Minibinder variants against a Lingula unguis glutathione transferase

Target, glutathione transferase (possibly a single domain): MPTYKLYYFNAKGNAEITRLVFAAAGVEYEDIRFKDRDDWLNNYKHLSPTGQCPFLDVDGKKIGQSLAIARLVAREHGLYGESNMDGAMIDQVLYTLDDLTKPLIDWHFEKDEAKKAEKEKKLAEETLPESMQRLDKLLKGNGSKGYFAGNKLSIADLAVFNQCSGLVVKFPKCMDKCKELPAFIDRIKALPKIADWLAKRPQTDF

Starting binder, 79 residues: SAREIVEALLNMPSSSFQIALNGFEYFGVDLDETEAAIEEMRARVRSSPSAGSPAAESRLLALAMMDEQVDRMRRRRAR

Structure prediction before any mutation:
């Protein structure tokens, strides 16, 4: 069993997907969290292969880039499907999640109050519900097996859970037209290894 | 402007912060101006009446994550 050390700020951020993969796999790792900016700069940045975080140490070898890290761990521990097609379906889910970045940014940085309210309304009523329905369609399209790819849990399931759980806080009705996605989120949250991690993880603002 | 973007990111709801931070490149900001804006905001947080509070520490952490994102963007642009 490799020795894993994950390095990131004391935040969910870009590291939480990897932490969820470790939890789901039941694999021990050292969850190293920088105290503050000076701690990162003085004690950890020079250890990073890219000078960036998160990064992972695997038996002394270091890898950066949050999704590369998460995929490495998922592949090693059976959370990246069983076939090339499963892997492609997983990648499709991950890119589908990424498509939400620009609309959310466009709304957040709108300075005109009337235009911001209009953008927020469009997000709540159109953009997010349509995106959740696309995810719902991908979930149902895998034969209603309760996973986004193949016949078992993968990083795609964890990524959907991680991102959609956050969005529901601000936009609680975004899944109202979904058939399977709400129950799917509840089921991932209730997985014993996930539930244990969610209960014991440090409480952070982001 | 870079100042406005830094302030918007800092005041963003926590559920959206990481998505917005990852998409920060969409604004085409001047990286030197952005670094200056981050440093100015850090100074304001440290000098505020709420300095040392959990809220202030959370803002300092968000600013540290913005510093790291700017560094990432600078490396990408240098290629």
């Amino acid at each position: 069993m490799p020795t894993y050390k994950l390095y990131y700020f004391n935040a969910k951020g870009n590291a939480e997907i990897t932490r969820l993969v470790f939890a789901a796999a039941g694999v021990e790792y050292e969850d190293i969290r920088f105290k503050d900016r000076d701690d990162w700069l003085n004690n950890y940045k020079h250890l990073s292969p890219t000078g960036q975080c998160p990064f992972l140490d695997v038996d002394g070898k270091k890898i950066g880039q949050s999704l590369a890290i998460a995929r490495l761990v998922a592949r090693e521990h059976g959370l990246y499907g069983e076939s090339n097609m499963d892997g492609a379906m997983i990648d499709q889910v991950l890119y589908t999640l990424d498509d939400l970045t620009k609309p959310l940014i466009d709304w957040h940085f709108e300075k005109d109050e009337a235009k911001k309210a209009e953008k927020e309304k469009k997000l709540a009523e159109e953009t997010l519900p349509e995106s959740m329905q696309r995810l719902d369609k991908l979930l149902k399209g895998n034969g209603s097996k309760g996973y986004f790819a193949g016949n078992k849990l993968s990083i795609a399931d964890l990524a959907v859970f991680n991102q959609c759980s956050g969005l529901v806080v601000k936009f609680p009705k975004c899944m109202d037209k979904c058939k399977e996605l709400p129950a799917f989120i509840d089921r991932i949250k209730a997985l014993p290894k996930i539930a244990d991690w969610l209960a014991k993880r440090p409480q952070t603002d982001f | 402007s870079a100042r406005e973007i830094v302030e918007a990111l800092l005041n963003m709801p926590s559920s959206s912060f990481q998505i917005a931070l990852n998409g920060f490149e969409y604004f085409g900001v001047d990286l030197d101006e952005t670094e200056a804006a981050i440093e100015e905001m850090r100074a304001r947080v440290r000098s505020s009446p709420s300095a040392g509070s959990p809220a202030a520490e959370s803002r300092l952490l968000a600013l540290a994550m913005m510093d790291e994102q700017v560094d990432r963007m600078r490396r990408r642009r240098a290629r």

Binder helices 1 and 2 cover a largely hydrophobic target surface around Leu104, Ile105, His108 and Phe109, and helix 2 also reaches Gly166 and Asn14. Helix 4 rests on target Phe9 and Phe206, then runs along a polar edge that includes Arg37, Lys45 and Gln52. All structures and outcomes here are computed predictions, with no measurement behind them. Every change is in the binder, and the starting design is the first lead.

Step 1. The changes are S14I, G23M, M65T and R75T. Ser14 and Arg75 hydrogen-bond to the target backbone at Asp205 and Thr50 respectively, Gly23 grazes target Ile105, and Met65 sits against target Phe9, Ala11 and Phe206. The modelled interface deteriorates sharply, and the start is kept. Met23 reaches target Ile105 and Phe109, but the pose shifts, both hydrogen bonds go, and Thr65 misses Ala11. Crowding at 23 and lost reach at 65 may both contribute.

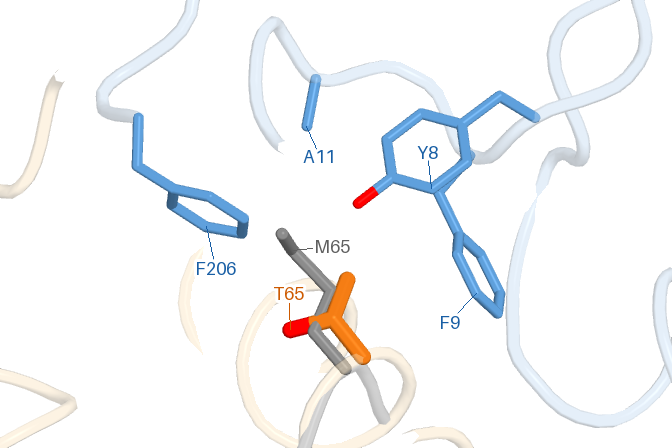
M65T, old side chain gray and new orange, with target Tyr8, Phe9, Ala11 and Phe206 in blue. The close-ups each come from a single predicted structure, whose polar contacts are dashed; the discussion ignores those that don't recur across predictions.

Step 2. Q18L, R42G, L61V and E68Q alter residues touching, respectively, target Asn14, Arg37, Phe9 and Trp40. The ranking is essentially unchanged, so the start stays. All four contacts lapse, but Leu18 meets target Phe206 and Gln68 keeps a hydrogen bond to the target Cys53 backbone. Removing a positive charge near Arg37 may offset the losses.

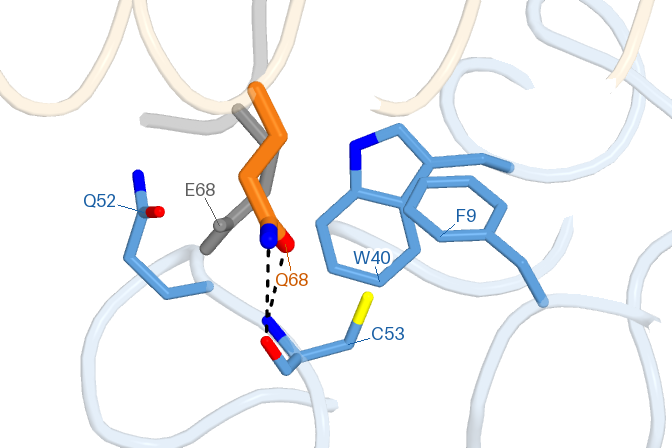
E68Q beside target Phe9, Trp40, Gln52 and Cys53.

Step 3. M12R replaces a loop methionine lying on target His108 and Phe109, and A20L an alanine that only brushes target Ile105. The predicted gain is large, and this becomes the current lead. Leu20 nestles among target Leu104, Ile105, His108 and Phe109, while Arg12 stays on His108. Filling this hydrophobic hollow probably outweighs hydrogen bonds lost elsewhere, though neither change is tested alone.

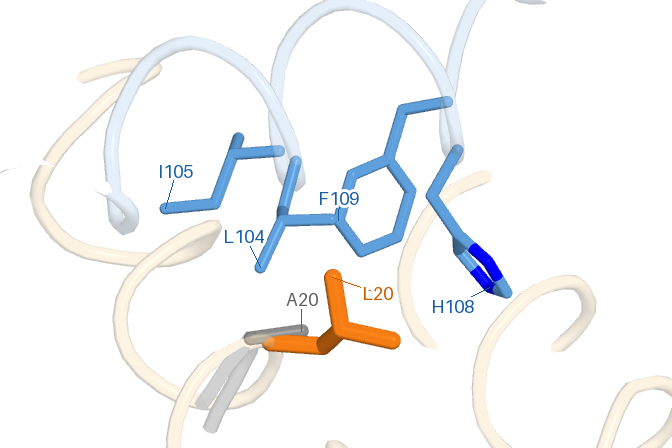
A20L among target Leu104, Ile105, His108 and Phe109.

Step 4. I5T and L61Q are applied to the current lead, where Ile5 touches target Phe109 and Leu61 spans target Phe9 and Phe206. The variant ranks far worse and is dropped. Thr5 still touches Phe109, whereas Gln61 leaves both rings to hydrogen-bond with the target backbone at Asn10 and Lys35. Polar side chains seem to cover these aromatic surfaces poorly.

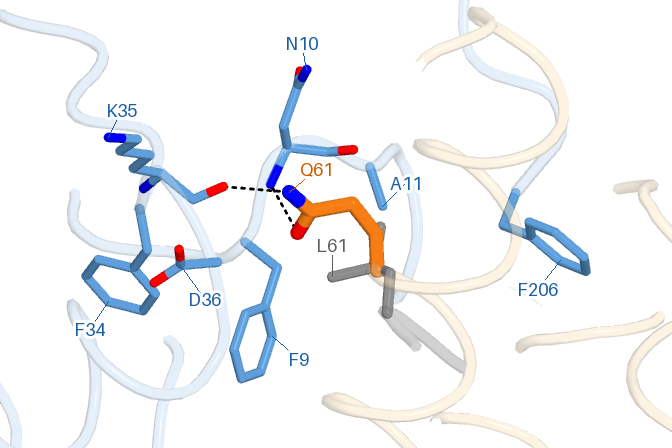
L61Q with target Phe9, Asn10, Lys35 and Phe206.

Step 5. Next come A8S, S16L, I19F and Y26H. Ala8 contacts target Phe109, Ser16 skims target Leu167, Ile19 meets target Thr101, Leu104 and Gln163, and Tyr26 covers target Lys102 and Ile105. The result is level with the current lead, which stays. Leu16 reaches target Trp107, Leu167 and Lys170, and Phe19 also finds Leu167, but His26 makes little contact. Gains and losses may cancel.

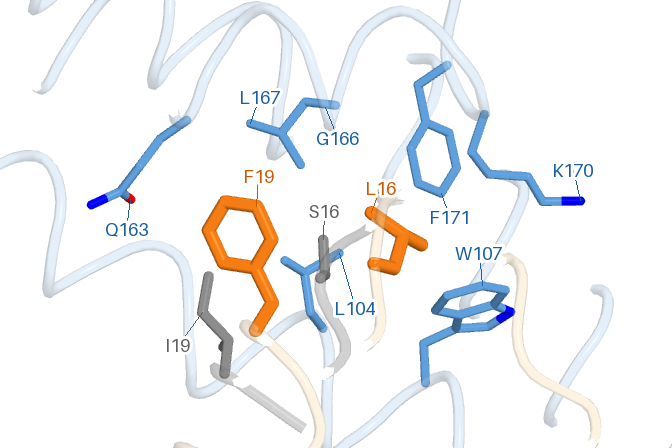
I19F and S16L near target Leu104, Trp107, Gln163, Leu167 and Lys170.

Step 6. G23M and M65V change the glycine just short of target Ile105 and Phe109, and the methionine on target Phe9, Ala11 and Phe206. A large predicted loss follows, and neither is kept. Met23 engages Ile105 and Phe109 as binder Leu9 loses Phe109, and Val65 misses Ala11. As in step 1, bulk at 23 or a short, branched residue at 65 could be responsible.

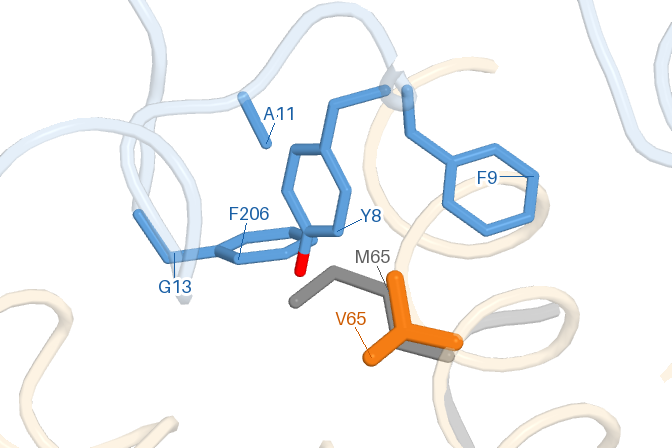
M65V with target Phe9, Ala11 and Phe206.

Step 7. R12Y and D67A replace an arginine resting on target His108 and an aspartate salt-bridged to target Arg37. The modelled interface deteriorates markedly, leaving the current lead in place. Tyr12 adds contact with target Trp107, and Ala67 touches Arg37 without pairing its charge. The missing salt bridge is a plausible cause, although the ring at 12 cannot be excluded.

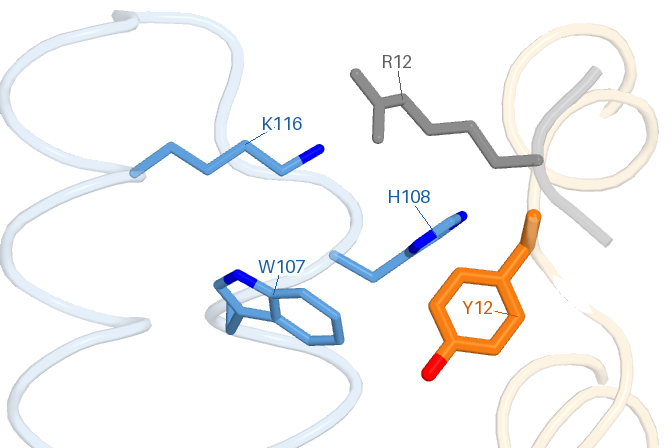
R12Y near target Trp107, His108 and Lys116.

Step 8. This step combines Q18Y, I19S, A62Y and E68W. Gln18 hydrogen-bonds to target Tyr8, Ile19 lies on target Leu104, Ala62 abuts target Phe206, and Glu68 bonds to the target Cys53 backbone. The combination ranks far worse and is discarded. The binder cannot be placed reliably, so its new contacts are unknown; three added rings may overfill the interface.

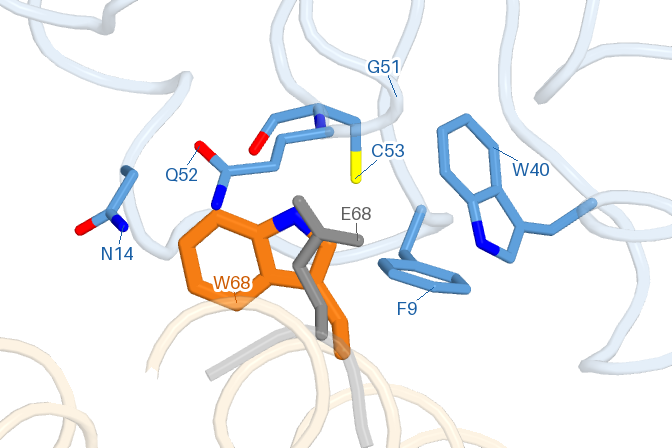
E68W with target Phe9, Trp40, Gln52 and Cys53.

Step 9. S16L is paired with F27L. Ser16 lightly touches target Leu104 and Leu167, while Phe27 lies on target Ile105 and Phe109. The modelled interface improves, and both changes join the current lead. Leu27 keeps the same partners, Leu16 reaches target Trp107, Leu167 and Lys170, and binder Ser15 gains a hydrogen bond to the target Gly166 backbone. Added burial at 16 is the likelier reason, though it brings no net gain alongside the other changes of step 5.

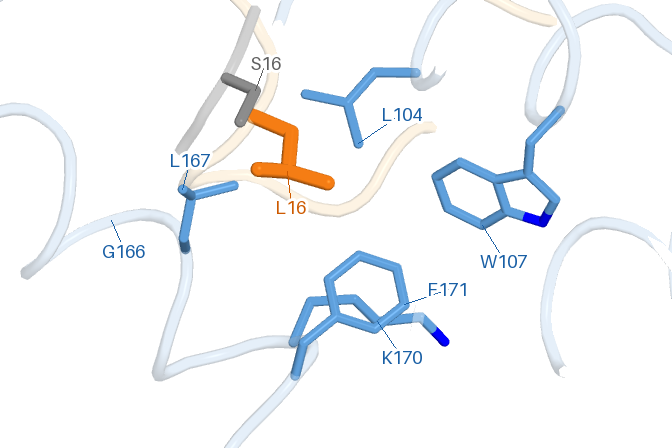
S16L among target Trp107, Leu167 and Lys170.

Step 10. The changes are N22S, R42H, S58T and R75A. Asn22 and Ser58 hydrogen-bond to target Asn14 and Asp205 respectively, Arg42 lies against target Arg37, and Arg75 grazes target Gln52. The ranking holds steady and none is adopted. Both hydrogen bonds disappear, as does the salt bridge from binder Asp67. Contact between Thr58 and target Asp205 and Phe206, with less repulsion at 42, may compensate.

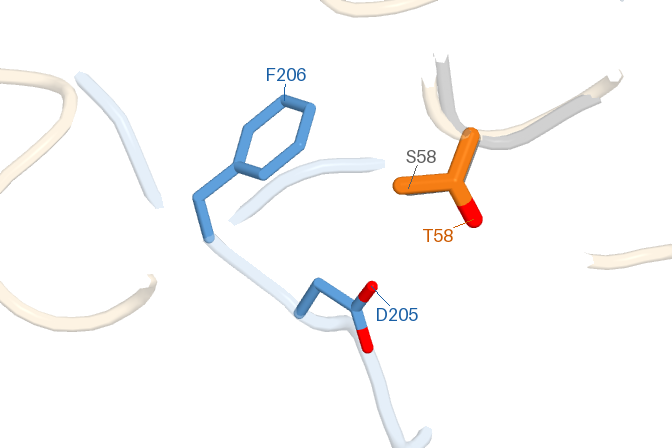
S58T beside target Asp205 and Phe206.

Step 11. L16E, F17Y, G23W and M65Y come together. Leu16 sits among target Trp107, Leu167 and Lys170, Phe17 and Met65 share target Phe206, and Gly23 faces target Ile105. The predicted loss is large, so the current lead stands. No dependable pose emerges to explain it, but a charge in a hydrophobic site and crowding at 23 and 65 are candidates.

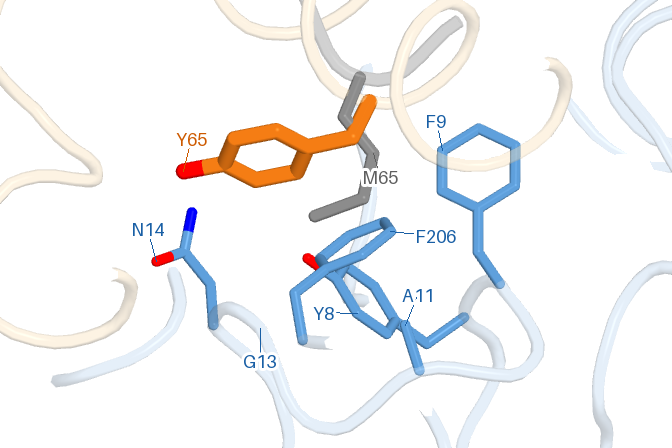
M65Y with target Tyr8, Phe9, Ala11 and Phe206.

Step 12. L20I alters the leucine on target Leu104, Ile105 and His108, and S58K the serine bonded to target Asp205. The variant ranks about equally and is not carried forward. Ile20 trades Leu104 for target Phe109, and Lys58 forms a salt bridge with Asp205. Each appears to exchange one suitable interaction for another.

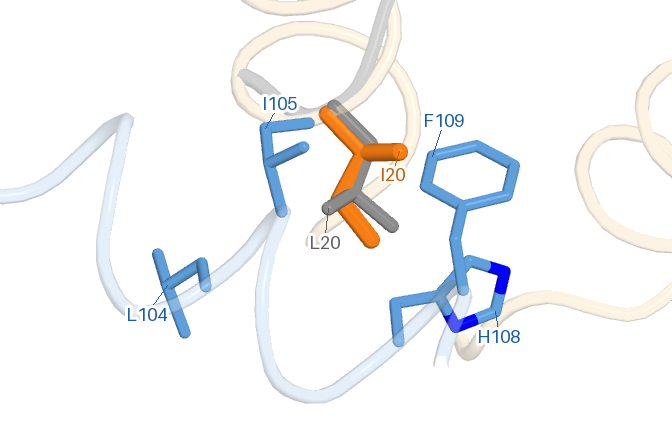
L20I against target Leu104, Ile105, His108 and Phe109.

Step 13. Here the changes are E4Q, R12A, E68D and R75Q. Glu4 pairs with target Lys111, Arg12 touches target His108 and Phe206, Glu68 contacts target Phe9, Trp40, Gln52 and Cys53, and Arg75 brushes target Thr50. This variant ranks better and becomes the current lead. Gln4 gives up the salt bridge, Ala12 stays on His108, Asp68 keeps the Cys53 backbone bond, and Gln75 bonds to the Thr50 backbone. Shedding two arginines near a lysine-bearing surface may help, but no single change can be credited.

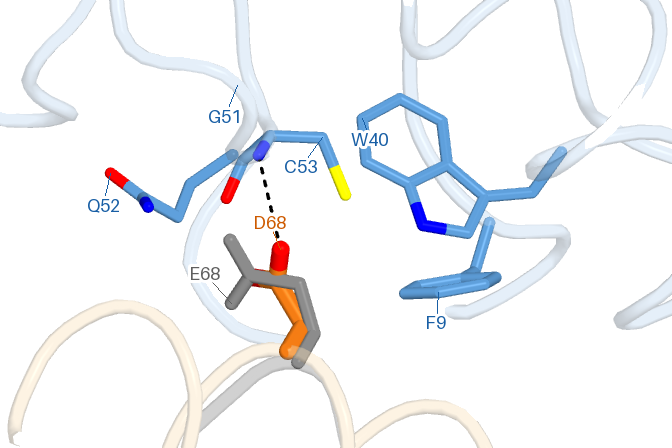
E68D beside target Phe9, Trp40, Gln52 and Cys53.

Step 14. Q4E, I5A, P13E and I19F follow. Gln4 hardly reaches target Lys111, while Ile5, Pro13 and Ile19 touch target Phe109, Lys170 and Leu104 respectively. There is no clear predicted gain or loss, and the current lead remains. Glu4 restores the salt bridge, Ala5 and Glu13 keep their partners, and Phe19 trades target Leu100 and Thr101 for Gln163 and Leu167. These positions appear fairly tolerant.

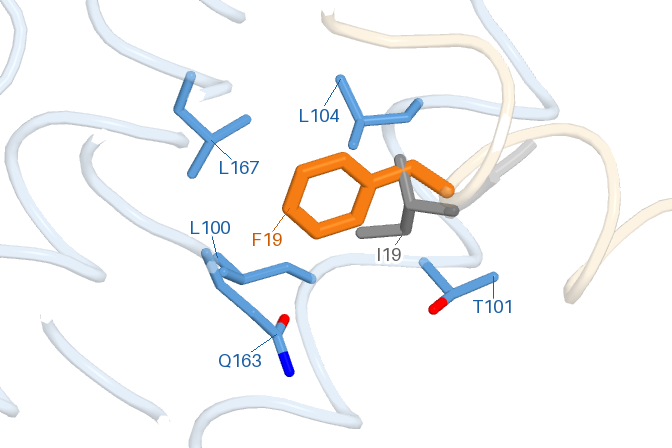
I19F among target Leu100, Thr101, Leu104, Gln163 and Leu167.

Step 15. A12K and D67Q replace the alanine on target His108 and the aspartate paired with target Arg37. The modelled interface deteriorates, and both are set aside. Lys12 makes only glancing contact, and Gln67 has no lasting partner. As in step 7, losing the acid may matter, but position 12 again changes with it.

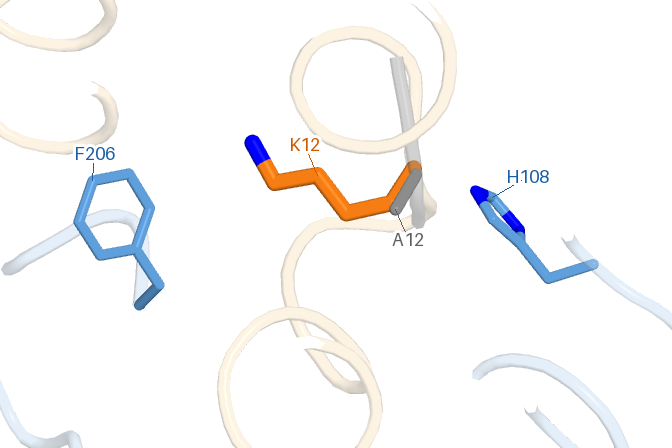
A12K near target His108 and Phe206.

The best design is that of step 13, which ranks far better than the start and has a confidently predicted interface. It carries E4Q, M12A, S16L, A20L, F27L, E68D and R75Q.

Final binder: SARQIVEALLNAPSSLFQILLNGFEYLGVDLDETEAAIEEMRARVRSSPSAGSPAAESRLLALAMMDDQVDRMRQRRAR

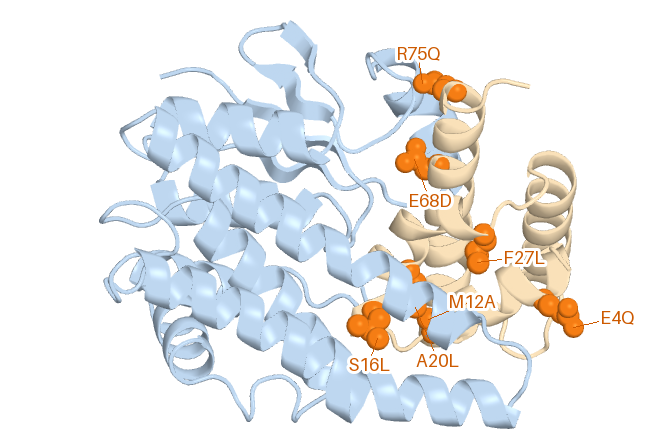
The final complex, target pale blue and binder pale orange, with side chains that differ from the start as orange spheres.

The predictions favor a hydrophobic face on binder helix 2: leucine or isoleucine at 20 against target Ile105 and His108, leucine at 16 toward target Trp107 and Leu167, and aliphatic or aromatic residues at 19 and 27. On helix 4 they favor Leu61 and Met65 over target Phe9 and Phe206, and at 68 an acid or amide that can bond to the target Cys53 backbone. Aspartate at 67, opposite target Arg37, also looks preferable, although step 10 loses that salt bridge without a net penalty. Binder positions 4, 42, 58 and 75 allow more variety.

The variants that fare worst include those with bulk at binder position 23 together with a replacement for Met65, polar residues at both 5 and 61, or several new aromatic rings at once. Because the changes always come in groups, the predictions argue against these combinations more firmly than against any one residue.